# Mutating a nanobody against a RapZ C-terminal domain-containing protein

A surface that mixes aromatic, aliphatic and charged side chains asks a binder to cover greasy groups while satisfying the polar ones beside them. Here that surface belongs to a RapZ C-terminal domain-containing protein from Actinomycetes, and the binder is a nanobody. All structures and binding effects below are computed, not measured.

Target sequence: METTPEDLSTLYREDHLQCVITSYGDGHHDAPTGDALRVDTRPLRNPPEDPEARDRMLHSNGLDPEVRRYVMATPGAKELVSQSAEKVRILLQRDNLRRWTGGPQQYRVDVHVVCGGGRHRSVAVAEEIAVHLRAAGIGCEVEHRHIDRPILT

Starting nanobody: QVQLVESGGGPVEAGGSLRLSCAASGRTSGIGSFAWFRQAPGKEREFLSVLTWSTGSASIADSVKGRFTMSRDPAKITVYLQMNGLKPEDTAVYYCAAETIIGRIGRFKPKLRTDWGQGTQVTVSS

In silico complex, binder last:
Amino acid sequence: METTPEDLSTLYREDHLQCVITSYGDGHHDAPTGDALRVDTRPLRNPPEDPEARDRMLHSNGLDPEVRRYVMATPGAKELVSQSAEKVRILLQRDNLRRWTGGPQQYRVDVHVVCGGGRHRSVAVAEEIAVHLRAAGIGCEVEHRHIDRPILT
Amino acid sequence: QVQLVESGGGPVEAGGSLRLSCAASGRTSGIGSFAWFRQAPGKEREFLSVLTWSTGSASIADSVKGRFTMSRDPAKITVYLQMNGLKPEDTAVYYCAAETIIGRIGRFKPKLRTDWGQGTQVTVSS
């Protein structure tokens, strides 16, 4: 079987998941369990003051490019994403160290990204963290726990 | 399988410096990390450092922190161990190793293979 370097790089990322990112809404009282890096997106802005844009975004979710751009335009949002991705990288480096030195094994890093409703901010930020990790060659999967739940009022 | 060729060892005076190199060839696309170890006569092999290949991040053992650093050249698929302030107790055979993903056992559990170099002698005279 013959493969190119790009093929093997893609296979490495897709065949070896190192990170699972789960978005959720704390208002649903159904948070994911287990040890994880917690990323709190509740300080980031929600849909805009303009009534037409607000209505459009409330009937959408954080996968929508308009919502994603809006959330990521919040001051500090890009830093939150980059800092979260860096923390994942540090934990994976620790796992490599443990494998070579006989320490406790951890084969993946979990990231839990929270907002109130779990439809907009946490979804958008989770997707952005995944983009940063994949660009660094880190295989990751994203799960949106509450993306289909009713909007909380 | 990955072949590892170490170089840069040899005699050096106490207080001196050496840079060891470890060049990888063969099926290198699956390498996840490189590590340096050393073994002095009559002693167990000692871990020195590990570098995560995708990010270039390295961790150094406490016993040599501040004197040794690990780095890479991704274009040459090569890692380095820079050794400063060398002491007679650093005399040992230095080994490079690589951990490669060769498949999966489960969705998140990789099947791993470790390959070792032949070692390079470092001798520090007082």
């Amino acid at each position: 079987m013959e493969t190119t370097p790009e093929d093997l790089s893609t296979l490495y990322r897709e065949d070896h998941l190192q990170c699972v990112i789960t978005s959720y809404g704390d208002g649903h009282h159904d948070a994911p369990t287990g040890d994880a890096l917690r990323v709190d997106t509740r300080p980031l802005r929600n849909p805009p003051e303009d009534p037409e844009a607000r209505d459009r975004m409330l009937h959408s979710n954080g996968l929508d490019p308009e919502v994603r751009r809006y959330v990521m335009a919040t001051p500090g949002a890009k830093e939150l994403v980059s800092q979260s991705a860096e923390k994942v990288r540090i934990l994976l480096q620790r796992d490599n160290l443990r494998r070579w030195t006989g320490g406790p094994q951890q084969y993946r890093v979990d990231v839990h990204v929270v907002c109130g409703g779990g439809r907009h901010r946490s979804v958008a930020v989770a997707e952005e963290i995944a983009v940063h990790l994949r660009a660094a060659g880190i295989g990751c999967e994203v799960e949106h726990r509450h993306i289909d739940r009713p909007i909380l009022t | 399988q990955v072949q590892l060729v170490e170089s840069g060892g040899g005699p050096v005076e106490a207080g001196g410096s050496l840079r060891l190199s470890c060049a990888a060839s063969g099926r290198t696309s699956g390498i996840g990390s490189f590590a340096w170890f050393r073994q002095a006569p009559g002693k167990e092999r000692e871990f020195l450092s590990v570098l995560t290949w995708s990010t270039g991040s390295a961790s150094i053992a406490d016993s040599v922190k501040g004197r040794f650093t690990m780095s890479r050249d991704p274009a040459k698929i090569t890692v380095y161990l820079q050794m400063n302030g060398l002491k007679p107790e650093d005399t040992a055979v230095y080994y490079c190793a690589a951990e490669t993903i060769i498949g999966r056992i489960g969705r998140f559990k990789p099947k791993l293979r470790t390959d070792w170099g032949q070692g390079t002698q470092v001798t520090v005279s007082s």

Numbering runs sequentially along each chain, not by an antibody scheme. In the starting model, the binder's framework and CDR residues gather around W100 on a target helix, while CDR3 also reaches neighboring loops and strands. Each mutant is built on, and compared with, the reference: the best design so far.

## S33T

Binder S33, in CDR1, hydrogen-bonds to target W100. The bottom line on S33T is improved predicted binding. Threonine keeps that bond and also rests against target N96, so its extra methyl probably fills a little space without displacing the hydroxyl. This mutant becomes the reference.

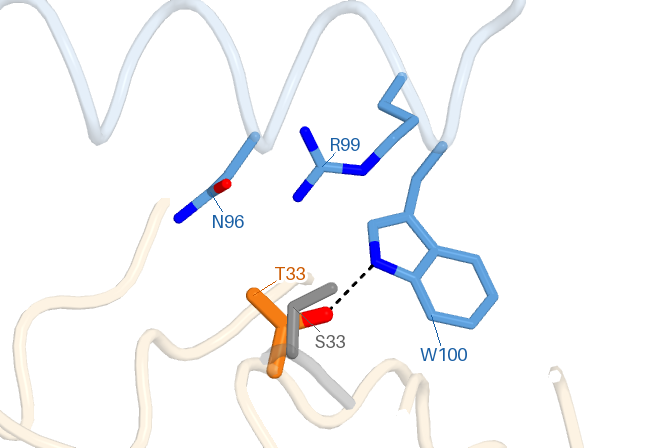
S33T beside target N96, R99 and W100, with the old side chain gray, the new one orange and target residues blue. Throughout, dashed lines are the polar contacts of just the one model drawn; some don't hold up in repeat predictions, and the text doesn't count them.

## A35W

Binder A35, also in CDR1, lies against target W100. Predicted binding after A35W is sharply reduced. No reliable pose emerges, plausibly because a second indole cannot fit where a methyl meets the target's ring. Alanine stays.

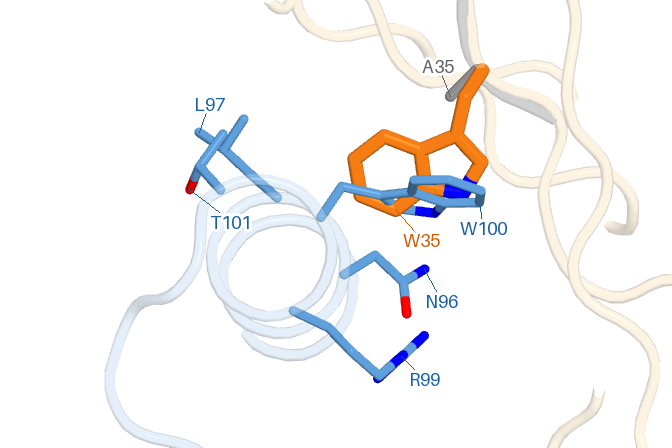
A35W laid onto the earlier pose, with target N96, L97, R99, W100 and T101.

## F108G

Binder F108, in CDR3, contacts target L17, V20 and R108. Carrying F108G, the binder is predicted to form a stronger interaction than the reference.

Glycine makes no lasting contact, but the pose shifts. Binder S54 gains a hydrogen bond to the backbone of target G137, binder T55 meets target I138, and binder R104 meets target L17. Binder E99 loses its packing against target R99. Removing the ring may let the nanobody settle more favorably, and this mutant becomes the reference.

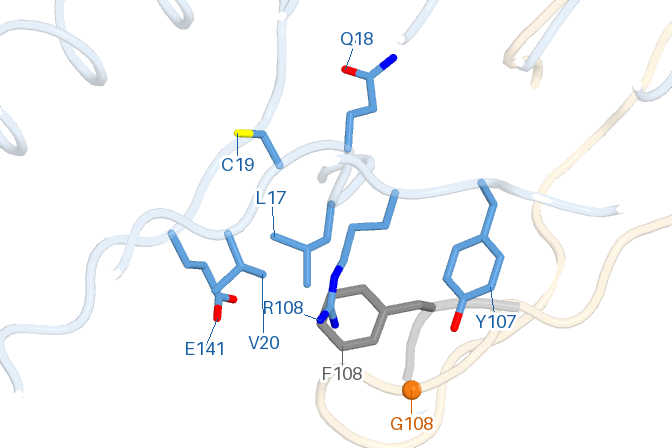
F108G with target L17, V20, Y107, R108 and E141.

## L112W

Binder L112, in CDR3, only grazes target R99. In the presence of L112W, modelled binding appears diminished. Tryptophan reaches target H16 and R99, and binder E99 regains its packing on R99, but the pose moves. Accommodating the ring may cost more than these contacts return, so leucine stays.

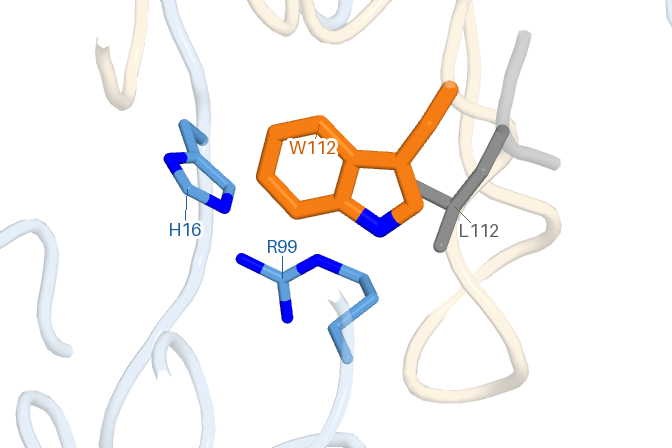
L112W with target H16 and R99.

## R27T

Binder R27, in CDR1, has no persistent target contact. The bottom line on R27T is that predicted binding is essentially unaffected. Threonine finds no partner either, as expected for a position outside the interface. The reference stands.

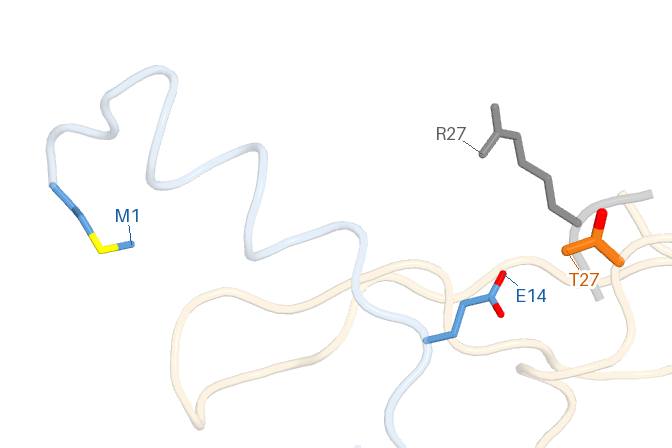
R27T with target M1 and E14.

## P110L

Binder P110, in CDR3, sits against Y107 in a target loop. Computed binding after P110L is reduced. Leucine hardly reaches Y107, the pose shifts, and binder R104 and R107 both lose contact with target L17. Proline's constrained backbone probably holds CDR3 in a useful shape, and it is kept.

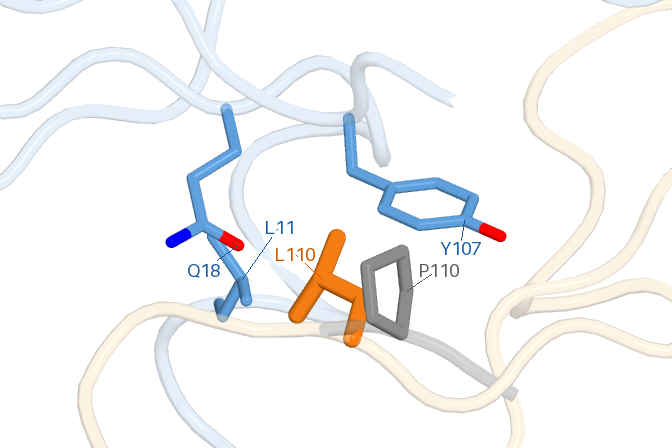
P110L with target L11, Q18 and Y107.

## G103E

Binder G103, in CDR3, just brushes target T10. Carrying G103E, the binder forms a predicted interaction that roughly matches that of the reference. Glutamate makes no stable contact and presumably faces solvent. The mutation is not adopted.

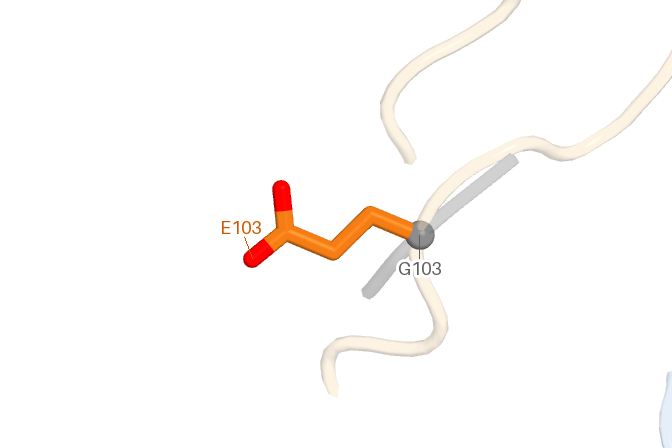
G103E with the old binder laid onto the new pose and no target residue close enough to draw.

## T33V

Binder T33 touches target N96 and hydrogen-bonds to W100. In the presence of T33V, predicted binding appears greatly diminished, with no dependable pose. Valine has nearly threonine's shape but a methyl in place of the hydroxyl, which points to the hydrogen bond as the key feature. Threonine stays.

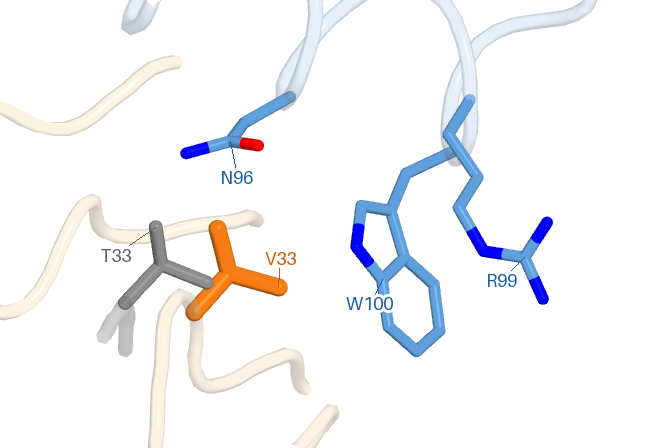
T33V with target N96, R99 and W100.

## A97S

Binder A97, at the base of CDR3, contacts target W100. The bottom line on A97S is little change in predicted binding. Serine keeps the contact, suggesting that either small side chain fits. The reference keeps alanine.

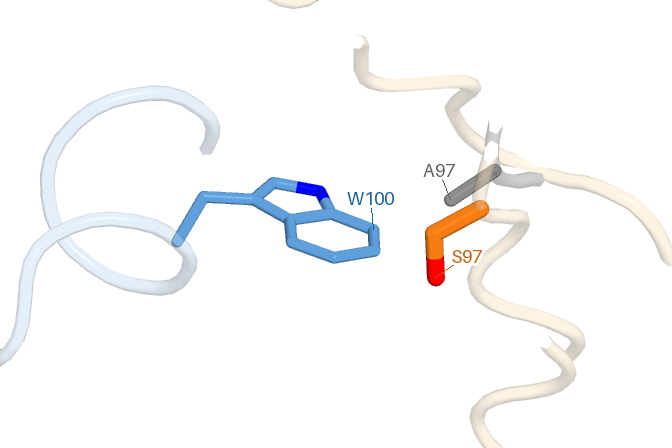
A97S against target W100.

## R107T

Binder R107, in CDR3, lies on target L17 and V20, makes a backbone hydrogen bond to target R108, and forms salt bridges with target E141 and E143. Modelled binding after R107T is about the same.

Threonine preserves the packing and the backbone bond while losing both salt bridges. Those ion pairs apparently add little, perhaps because water competes for the charges. The mutation is not carried forward.

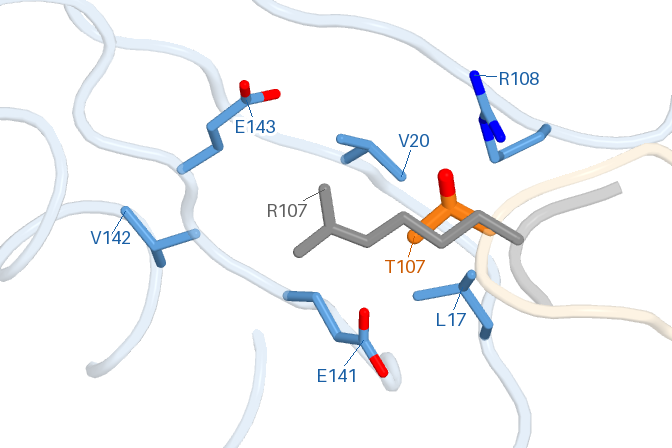
R107T with target L17, V20, R108, E141 and E143.

## T33Y

This mutation again replaces binder T33, which contacts target N96 and hydrogen-bonds to W100. Carrying T33Y, the binder is predicted to interact far more weakly than the reference. No pose can be assigned with confidence. Tyrosine has a hydroxyl, but at the end of a large ring that probably misplaces it and crowds the helix. Threonine is retained.

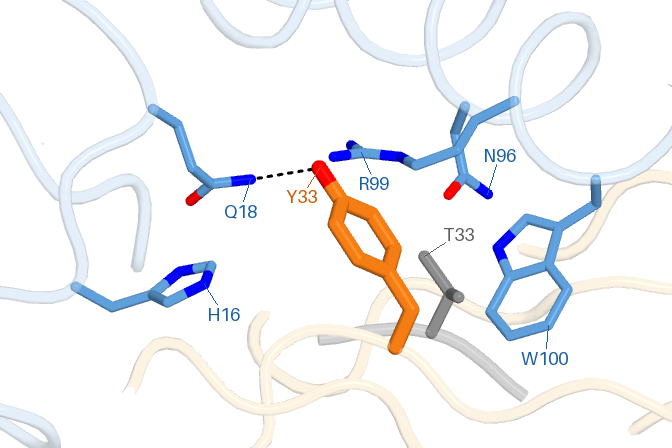
T33Y with target H16, Q18, N96, R99 and W100.

## E99I

Binder E99, in CDR3, forms a salt bridge with target R99 and lies against W100. In the presence of E99I, computed binding appears severely diminished. The model gives no reliable pose. Isoleucine cannot pair with arginine, though its branched shape could also be at fault. Glutamate stays.

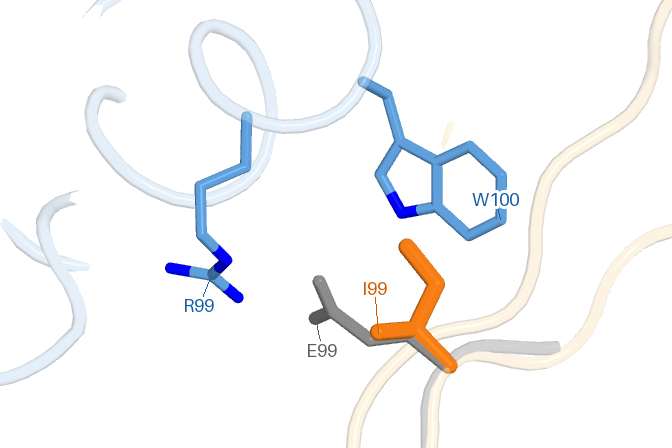
E99I laid onto the earlier pose, with target R99 and W100.

## T55E

Binder T55, in CDR2, rests on target I138. The bottom line on T55E is poorer predicted binding.

Glutamate turns to target R89, packing against it and forming a salt bridge. Binder S57 trades its hydrogen bond to R89 for one to target Q93, and binder S54 loses its bond to the target G137 backbone. The new ion pair may not repay the cost of desolvating a charge and rearranging these bonds. The reference stands.

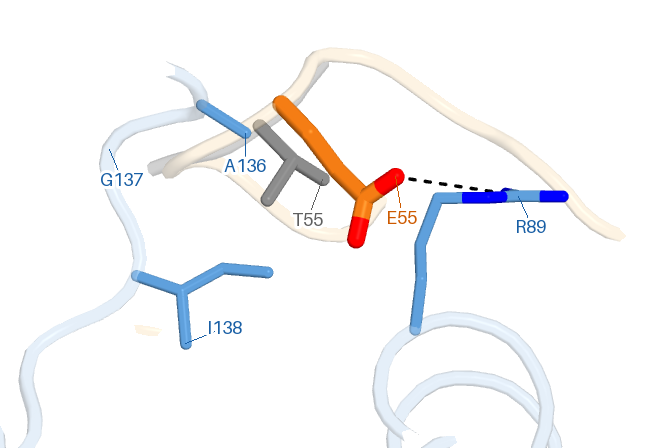
T55E with target R89, A136, G137 and I138.

## T55S

The same binder T55, resting on target I138, now loses its methyl. Predicted binding after T55S is essentially unchanged.

Serine has no lasting contact, and the bond from binder S54 to target G137 disappears again. Meanwhile, binder R104 gains hydrogen bonds to the backbones of target R13 and D15, plus a salt bridge with D15. These gains may offset the losses, or the I138 and G137 contacts may be worth little. Either way, losing them seems insufficient to explain T55E. Threonine stays.

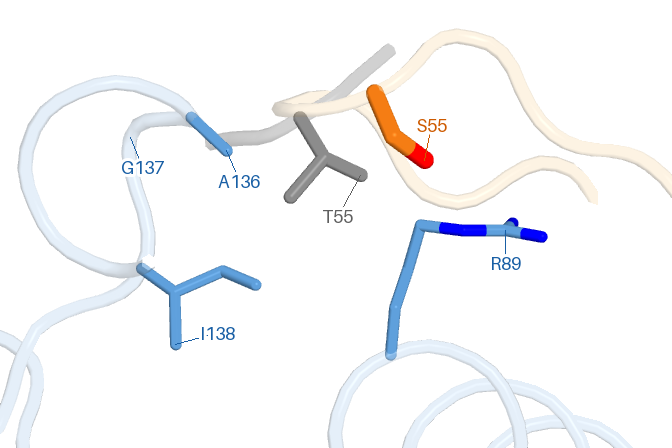
T55S with target R89, A136, G137 and I138.

## E99A

Binder E99, which pairs with target R99 and touches W100, is now cut back to a methyl. Carrying E99A, the binder forms a much weaker predicted interaction than the reference, and no trustworthy pose results. Since small alanine fares as badly as branched isoleucine, the likely common cause is loss of the carboxylate. Glutamate is retained.

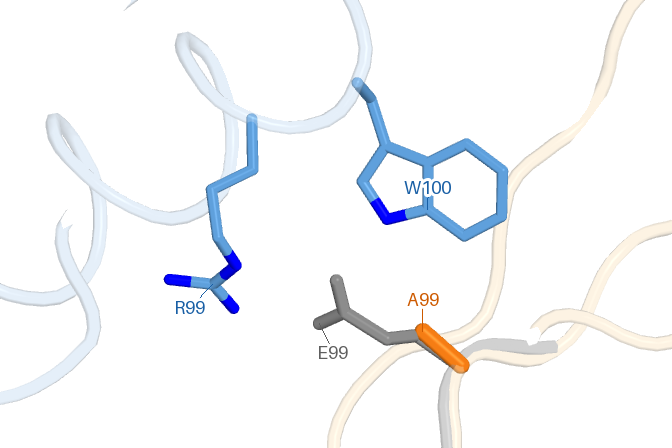
E99A laid onto the earlier pose, with target R99 and W100.

## K111H

Binder K111, in CDR3, makes no consistent target contact. In the presence of K111H, predicted binding appears enhanced.

Histidine has no steady partner either. Nearby, binder I102 gains a backbone hydrogen bond to target Y12, and binder R104 bonds to the backbones of target R13 and D15. An indirect effect on CDR3 shape is plausible, but those R104 bonds also appear with T55S without a net gain, so the contacts do not fully explain the result. This mutant becomes the reference.

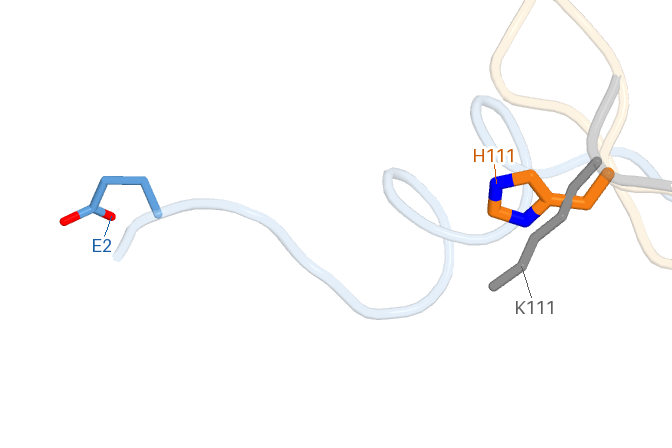
K111H with target E2.

## T33L

Binder T33 still contacts target N96 and hydrogen-bonds to W100. The bottom line on T33L is much poorer predicted binding, without a credible pose. Leucine adds bulk and removes the hydroxyl. Together with valine and tyrosine, it suggests that this position needs a hydroxyl on a short side chain. Threonine stays.

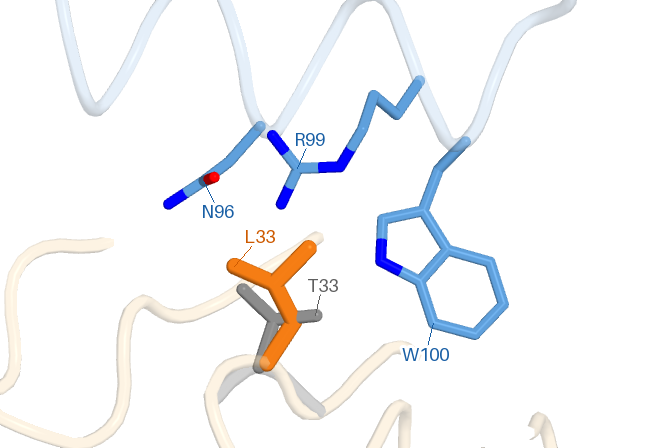
T33L laid onto the earlier pose, with target N96, R99 and W100.

## The resulting design

The best design carries S33T, F108G and K111H. Its predicted binding is far better than that of the starting nanobody, and its interface is modelled with confidence.

Final sequence: QVQLVESGGGPVEAGGSLRLSCAASGRTSGIGTFAWFRQAPGKEREFLSVLTWSTGSASIADSVKGRFTMSRDPAKITVYLQMNGLKPEDTAVYYCAAETIIGRIGRGKPHLRTDWGQGTQVTVSS

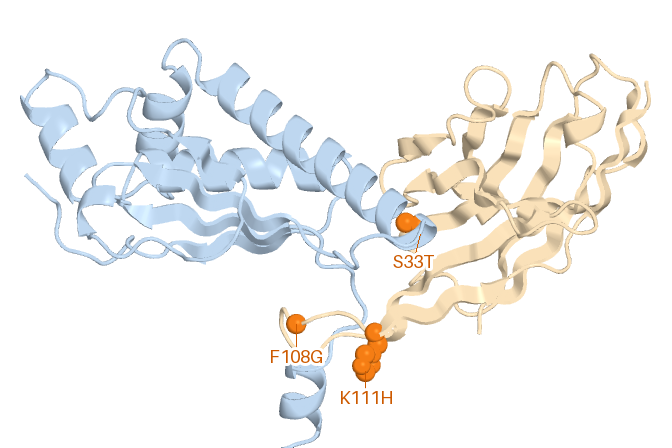
The final complex, with the target pale blue, the binder pale orange and the side chains that differ from the start as orange spheres.

## What this target wants

The predictions favor a close fit around target W100 and its helix. On the binder, that means a short hydroxyl-bearing residue at 33, preferably threonine, and glutamate at 99 to pair with target R99. Small residues suit the positions against the indole: alanine at 35, and alanine or serine at 97. Binder F37, F47, V50, T114 and W116 complete this packing, while T52 and S59 hydrogen-bond to target Q93, though none of these is tested by mutation.

Elsewhere in CDR3, the predictions favor glycine at 108, proline at 110 against target Y107, and histidine at 111, with the loop making backbone hydrogen bonds along target L11 to D15. Binder positions 27, 103 and 107 tolerate the substitutions tried, and 55 accepts threonine or serine.

The models argue against tryptophan at binder 35 or 112, nonpolar or bulky residues at 33, loss of the acid at 99, leucine at 110 and glutamate at 55. Added contacts and salt bridges do not by themselves raise predicted affinity, and the ion pair that appears worth protecting is the one beside target W100.